# Fitting a minibinder to a DUF1905 domain

How can a small helical protein cover a surface that mixes aromatic rings with charged groups? The rings offer hydrophobic packing, while the charges need either water or a suitable partner. This is the problem posed by a site on a DUF1905 domain-containing protein from Actinomycetes.

Target sequence: MEIEFSGELVEWRGPSPYHFVPLPPDEADLVDEVKADVVYWGVVPVRAWIGDTEFTTSMFPREDTWFLPVKDAVRRAEQLELGEVVPVRLQVGRD

Starting minibinder, 75 residues: GISPATEKIMEALAKKAEELIEKIKAGEITYEEAVRELEREFEELAKGYPPSEINPEAIVLLLQSEDDILEKAAQ

Here is the predicted structure of the unmutated complex.
């Protein structure tokens, strides 16, 4: 399953900052519809594209949605800023 | 707190990441290869535990932190 959306880049503070894009409600509902086929140990593995950068990660449930991690390598490659609305293409599930 | 299963998985992943860092520094693997190997290691470790015993947020945060370290090692 592939989905496209735009979401806000947010930060969680810790020993170092973590960055995420929470899925909008409609897209979270789409993931919920297929999660039984793709969920592994409570996360949804994905392949993601932001701009020209392709990466893999796993989304986890939080705040009634799925949080897409945006690792520092991706954030720097696409020059993403906190609060920026980020266009994302996801392929849900493992290859 | 963090469950014992999550702690054991996190410890094993951190140890695997240390190995991968050394391989990157030695030029034996790329950053992208190391990330894939670390993800595969988690998948194998998770098979040993019921999903209800694993804290997914803690694991994803650890994997993201180790990814950052692997990238720096490759620079």
């Amino acid at each position: 399953m592939e989905i496209e959306f735009s979401g806000e880049l947010v930060e969680w503070r810790g020993p170092s900052p973590y960055h995420f894009v929470p899925l909008p409600p409609d897209e979270a509902d789409l993931v919920d519809e297929v999660k039984a086929d793709v969920v592994y140990w409570g996360v949804v593995p994905v392949r993601a594209w932001i701009g020209d950068t392709e990466f893999t990660t796993s989304m986890f449930p939080r705040e009634d949605t799925w949080f897409l991690p945006v690792k520092d390598a991706v954030r720097r490659a696409e020059q993403l800023e906190l609060g920026e609305v980020v266009p994302v293409r996801l392929q849900v599930g493992r290859d | 707190g963090i469950s014992p299963a999550t702690e054991k998985i996190m410890e094993a992943l951190a140890k695997k990441a240390e190995e991968l860092i050394e391989k990157i520094k030695a030029g034996e693997i790329t950053y992208e290869e190391a990330v894939r190997e670390l993800e595969r290691e988690f998948e194998e470790l998770a098979k040993g535990y019921p999903p209800s015993e694993i804290n997914p947020e803690a694991i994803v945060l650890l994997l993201q932190s180790e990814d950052d370290i692997l990238e720096k090692a490759a620079q």

The structures and binding effects described here are all predicted by computation rather than measured. Each step mutates the baseline, meaning the best design so far.

## Step 1: Q64L

Problem: What does Q64L, in the binder's third helix, do?

Solution: It is favored by the calculation and enters the baseline. Gln64 lies against target Tyr18 and Lys71; leucine keeps these neighbors and adds Phe20 and Pro69. A hydrocarbon probably suits this largely nonpolar patch better than an amide. Elsewhere, binder Leu61 reaches target Trp12 and binder Ser65 hydrogen-bonds to target Tyr18, while binder Tyr31 loses its hydrogen bond to target Lys71.

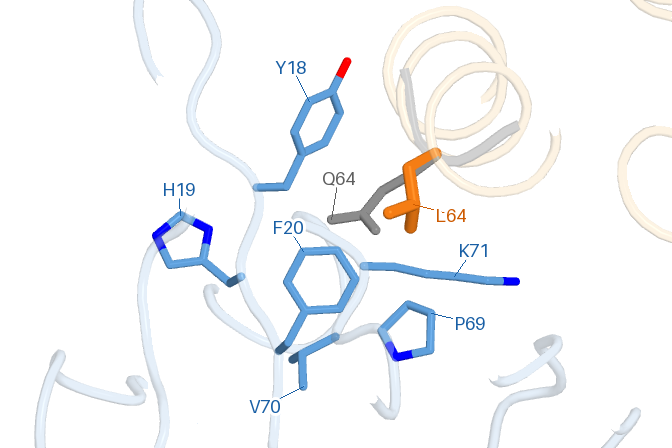
Q64L near target Tyr18, Phe20, Pro69 and Lys71, with the old side chain gray, the new one orange and target residues blue. In every panel, a dashed line is a polar contact in that particular model; only those that persist from model to model count as bonds in the text.

## Step 2: S65D

Problem: How does S65D, adding a negative charge to helix 3, fare?

Solution: The mutation is computed to be favorable and is carried forward. Aspartate retains serine's hydrogen bond to target Tyr18 and also packs against that residue. Its carboxylate is plausibly a good acceptor for the tyrosine hydroxyl.

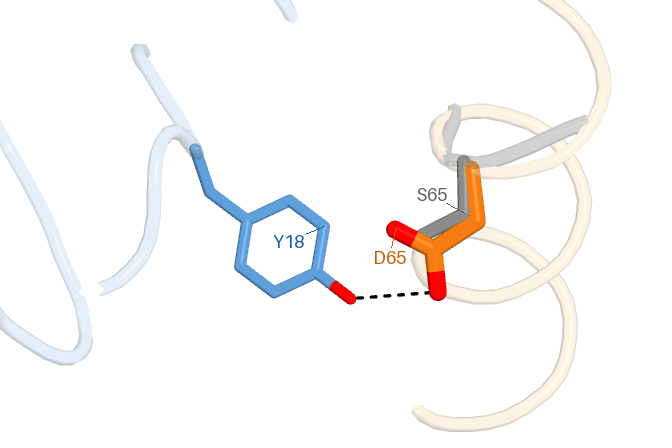
S65D beside target Tyr18.

## Step 3: V35W and P56Y

Problem: What follows when V35W and P56Y put aromatic rings on helices 2 and 3?

Solution: The pair is strongly disfavored by the calculation and is dropped. In the baseline, binder Val35 grazes target Lys71 and binder Pro56 rests on target Gly42. The variant cannot be placed reliably on the target. Crowding is possible, but neither mutation can be singled out.

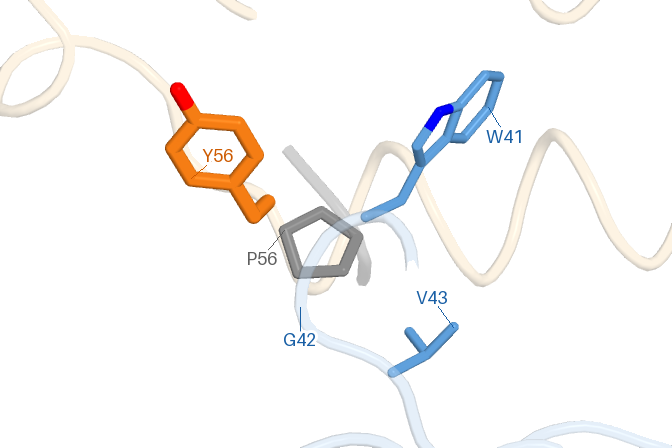
P56Y near target Trp41, Gly42 and Val43.

## Step 4: F42M and L63E

Problem: What is the effect of F42M in helix 2 together with L63E in helix 3?

Solution: Strongly favored by the calculation, both join the baseline. Binder Phe42 only brushes target Trp41 and Val43, whereas methionine settles against target Tyr40. Binder Leu63 has no consistent partner, and glutamate lightly touches target Ser58.

Binder Ile9, Leu45 and Ile59 gain packing against target Trp41, while binder Pro56 eases away from target Gly42. Better enclosure of the tryptophan may explain the gain, though the credit cannot be divided between the mutations.

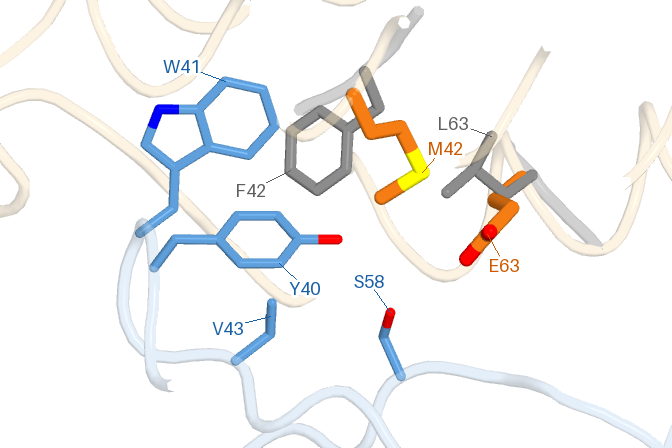
F42M and L63E with target Tyr40, Trp41, Val43 and Ser58.

## Step 5: L61N

Problem: How does helix 3 respond to the polar mutation L61N?

Solution: It is computed to be highly unfavorable, so leucine stays. Leu61 nestles against target Trp12, Arg13 and Tyr18; with asparagine, no dependable binding geometry emerges. A small amide probably cannot replace leucine's hydrophobic fit against the rings.

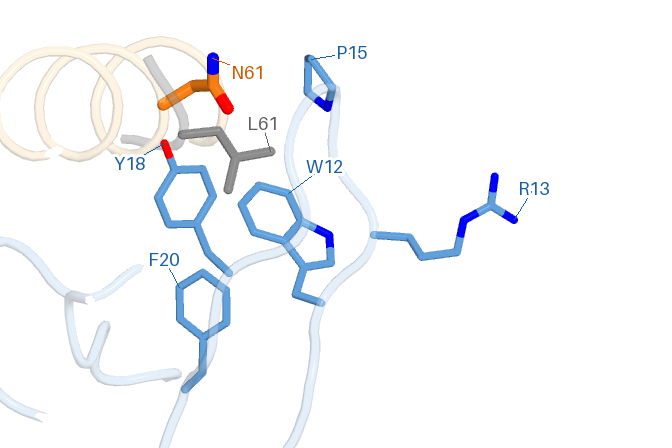
L61N among target Trp12, Arg13, Tyr18 and Phe20.

## Step 6: I54M and L64M

Problem: What happens with I54M, in the loop before helix 3, and L64M, within that helix?

Solution: The calculation strongly disfavors the pair, and the baseline stands. Binder Ile54 contacts target Trp41, and binder Leu64 contacts target Tyr18, Phe20 and Pro69. The variant's placement is uncertain. Flexible methionines may fit less snugly than branched side chains, but either mutation could be responsible.

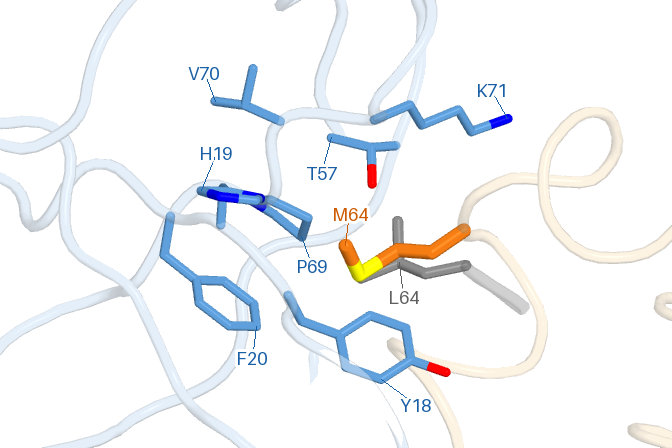
L64M near target Tyr18, Phe20 and Pro69.

## Step 7: D65V

Problem: What comes of making a helix 3 position nonpolar with D65V?

Solution: The change is computed to be very unfavorable and is discarded. Valine still packs against target Tyr18 but cannot make aspartate's hydrogen bond, a likely source of the penalty. Farther away, binder Ile9 and Leu45 lose their packing with target Trp41, as does binder Glu43 with target Tyr40.

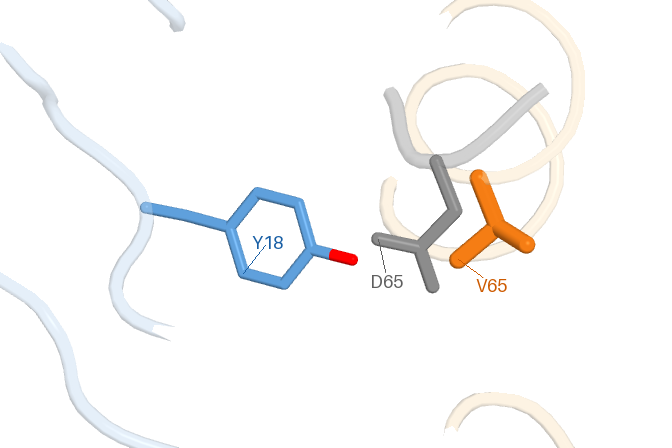
D65V beside target Tyr18.

## Step 8: V60F

Problem: How does enlarging a hydrophobic side chain on helix 3 with V60F turn out?

Solution: It is heavily disfavored by the calculation, and valine remains. The binder's Val60 sits against the target's Phe60, whereas the variant has no convincing bound arrangement. The space that holds valine may be too tight for a ring.

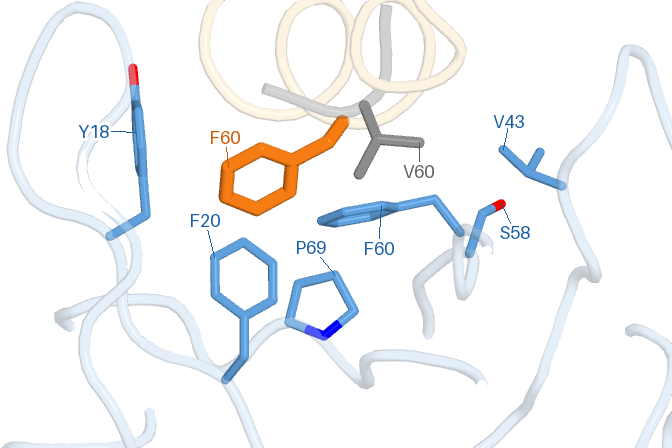
V60F facing target Phe20, Val43, Phe60 and Pro69.

## Step 9: L61F

Problem: What does an aromatic ring on helix 3, introduced by L61F, do?

Solution: Computed to be strongly unfavorable, it is set aside. Leucine's packing with target Trp12, Arg13 and Tyr18 gives way to a complex that cannot be modelled with confidence. Together with L61N, this suggests that the position depends on shape as well as hydrophobicity.

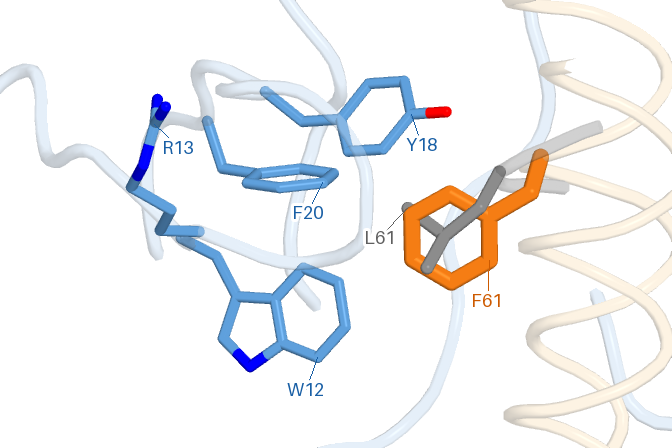
L61F among target Trp12, Arg13, Tyr18 and Phe20.

## Step 10: T6A and A46H

Problem: How do T6A in helix 1 and A46H in helix 2 fare together?

Solution: They are strongly disfavored by the calculation, and neither is kept. Binder Thr6 makes no lasting contact with the target, while binder Ala46 tucks against target Tyr40 and Trp41. No reliable placement is found for the variant. Histidine may crowd the rings, although an effect of T6A cannot be excluded.

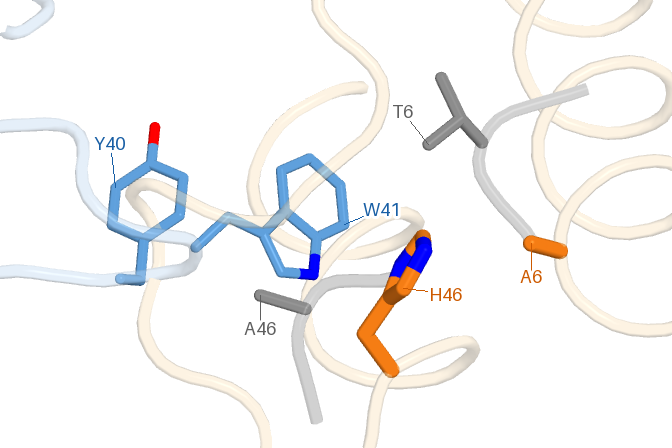
The A46H and T6A variant laid onto the baseline's pose, with target Tyr40 and Trp41.

## Step 11: A46I

Problem: What is the result of A46I, a branched side chain on helix 2?

Solution: This mutation is computed to be highly unfavorable, so alanine is retained. Isoleucine keeps the contact with target Trp41 but loses Tyr40. Packing also disappears between binder Ile9 and Leu45 and target Trp41, and between binder Glu57 and target Trp12. The extra bulk may wedge the surfaces apart.

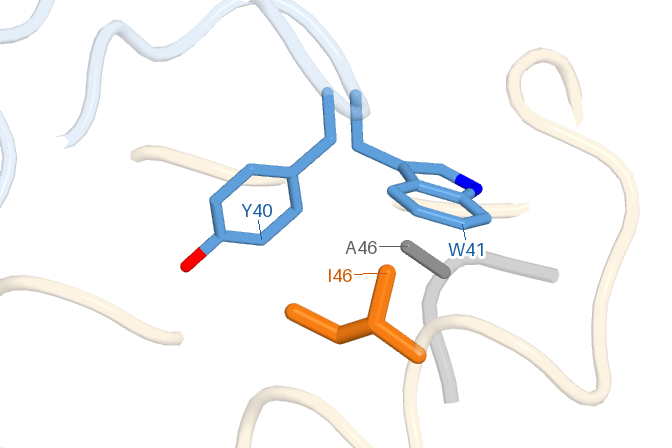
A46I next to target Tyr40 and Trp41.

## Step 12: D65M

Problem: What happens when D65M gives helix 3 a longer, uncharged side chain?

Solution: The calculation disfavors it by a wide margin, and aspartate stays. Asp65 packs against and hydrogen-bonds to target Tyr18, while the variant's contacts cannot be assigned reliably. Like valine, methionine lacks the side-chain oxygen of serine and aspartate, suggesting that the hydrogen bond matters.

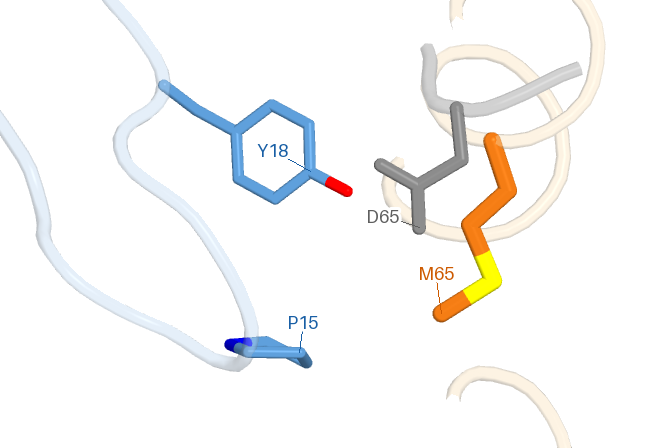
D65M near target Pro15 and Tyr18.

## Step 13: V60T and L61F

Problem: How do the neighboring helix 3 mutations V60T and L61F behave in combination?

Solution: They are computed to be very unfavorable and are dropped. Binder Val60 ordinarily meets target Phe60, and binder Leu61 meets target Trp12, Arg13 and Tyr18, but this variant has no well-defined position on the target. L61F is strongly disfavored alone; threonine does not rescue it, and its own effect remains unknown.

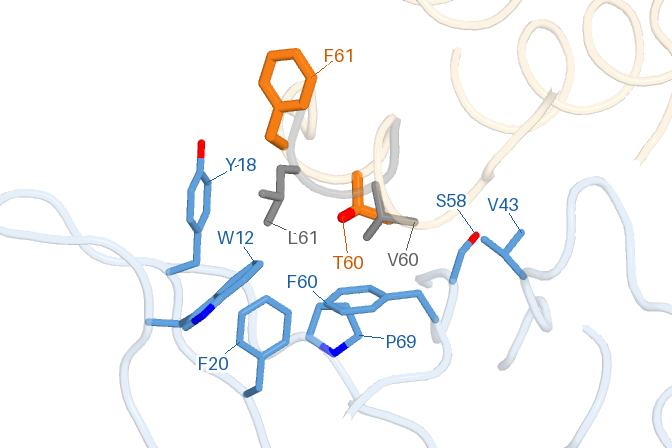
The L61F and V60T variant laid onto the baseline's pose, with target Trp12, Tyr18, Phe20 and Phe60.

## Step 14: L64F

Problem: What does L64F do in the middle of helix 3?

Solution: It is strongly disfavored by the calculation, leaving the baseline unchanged. Phenylalanine keeps target Tyr18 but trades Phe20 and Pro69 for Val70, Lys71 and Asp72. The ring seems too large for leucine's niche and instead lies partly among charged residues.

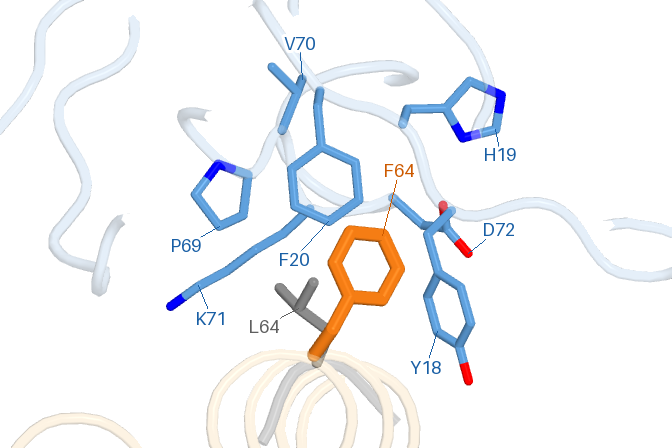
L64F with target Tyr18, Phe20, Pro69, Val70, Lys71 and Asp72.

## Step 15: E57F

Problem: How does E57F, exchanging a charge for a ring early in helix 3, fare?

Solution: The exchange is computed to be strongly unfavorable and is not adopted. Glu57 lies along target Trp12 and Phe60 and forms salt bridges with target Arg13 and Arg62. The variant yields no trustworthy complex, probably because a ring cannot pair with the arginines as a carboxylate does.

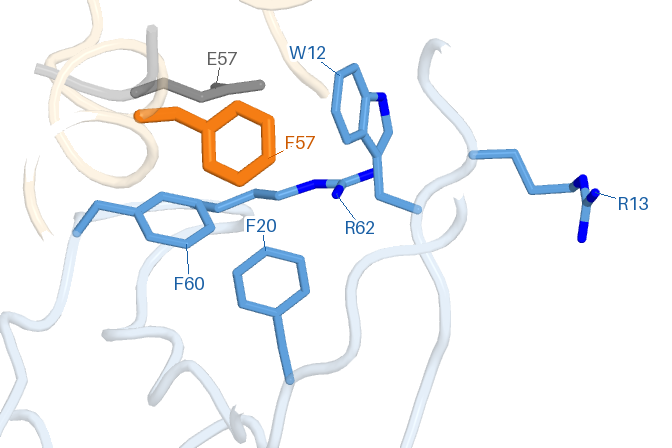
E57F among target Trp12, Arg13, Phe60 and Arg62.

## Step 16: E39L

Problem: What is the effect of removing a helix 2 charge with E39L?

Solution: Heavily disfavored by the calculation, it is left behind. Glu39 hydrogen-bonds to target Thr56 and makes both packing contact and a salt bridge with target Arg94. Leucine merely packs against them. Binder Met42 gains contact with target Trp41, but the added packing apparently cannot repay the lost polar interactions.

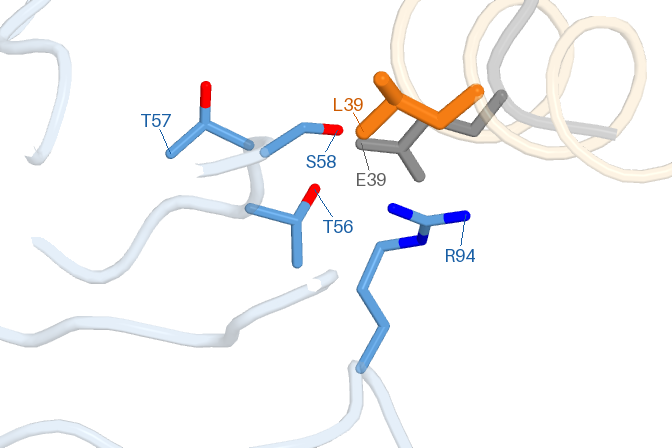
E39L near target Thr56 and Arg94.

## Step 17: E57K

Problem: What follows from reversing a helix 3 charge with E57K?

Solution: The reversal is computed to be highly unfavorable, and glutamate is kept. The variant cannot be positioned with confidence. Where glutamate pairs with target Arg13 and Arg62, lysine would be expected to repel them. Read alongside E57F, this points to a need for negative charge.

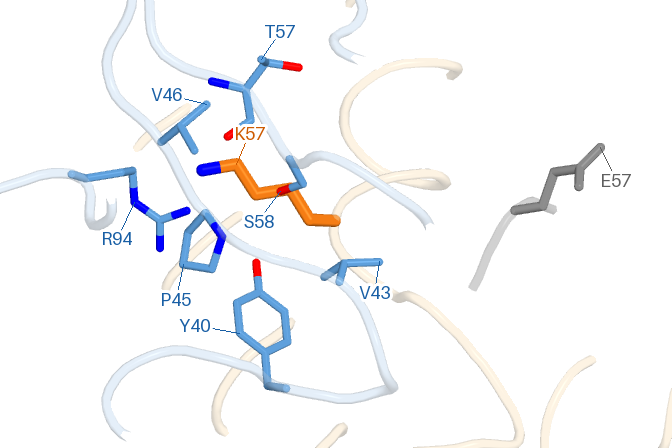
The E57K variant laid onto the baseline's pose, with target Tyr40, Val43, Ser58 and Arg94 among the residues drawn.

## Step 18: P56V

Problem: How does P56V, near the start of helix 3, turn out?

Solution: It is strongly disfavored by the calculation, so proline remains. Pro56 only skims target Trp41, Gly42 and Val43, whereas valine packs against them, and binder Glu57 loses its packing with target Trp12. These contacts do not readily explain so large a penalty. Proline's rigid backbone may help position the helix.

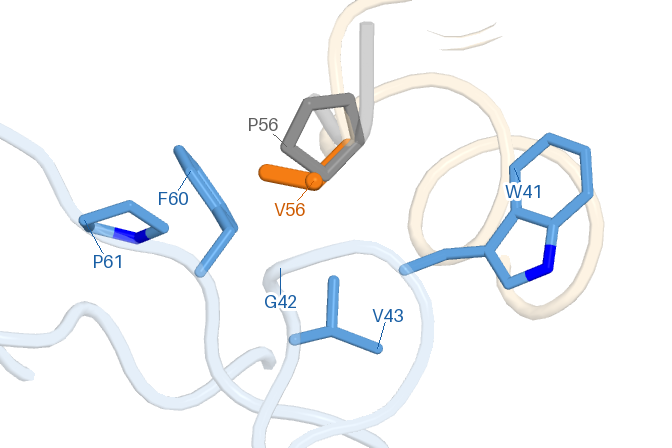
P56V near target Trp41, Gly42 and Val43.

## The resulting design

The best design is the one from step 4, carrying F42M, L63E, Q64L and S65D. It is strongly favored over the start by the calculation, and its interface is predicted with confidence.

Final sequence: GISPATEKIMEALAKKAEELIEKIKAGEITYEEAVRELEREMEELAKGYPPSEINPEAIVLLELDEDDILEKAAQ

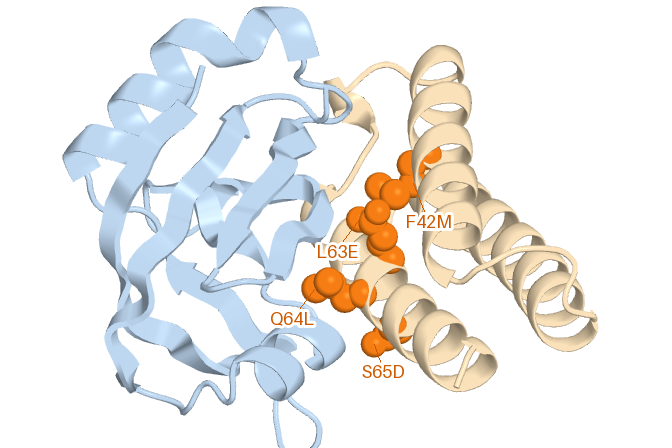
The whole final complex, with the target pale blue, the binder pale orange and side chains that differ from the start as orange spheres.

## What this target wants from a binder

The predictions favor a close, nonpolar fit around target Trp41, supplied by binder Ile9, Leu45, Ile54, Ile59 and the small Ala46. Binder Met42 covers neighboring target Tyr40, though it is tested only together with Glu63.

Along binder helix 3, they favor modest aliphatic side chains: Val60 against target Phe60, Leu61 against target Trp12 and Tyr18, and Leu64 against target Tyr18, Phe20 and Pro69. Proline is preferred at binder position 56.

Acidic side chains are favored where they have partners. Binder Glu39 meets target Thr56 and Arg94, binder Glu57 meets target Arg13 and Arg62, and binder Asp65 meets target Tyr18. Binder Glu43, Asp67 and Glu71 form modelled salt bridges with target Arg94, Lys71 and Arg76, respectively, but no step tests them.

The predictions argue against extra bulk at binder position 46, phenylalanine at 60, 61 or 64, a small amide at 61, nonpolar replacements at 39, 57 or 65, and positive charge at 57.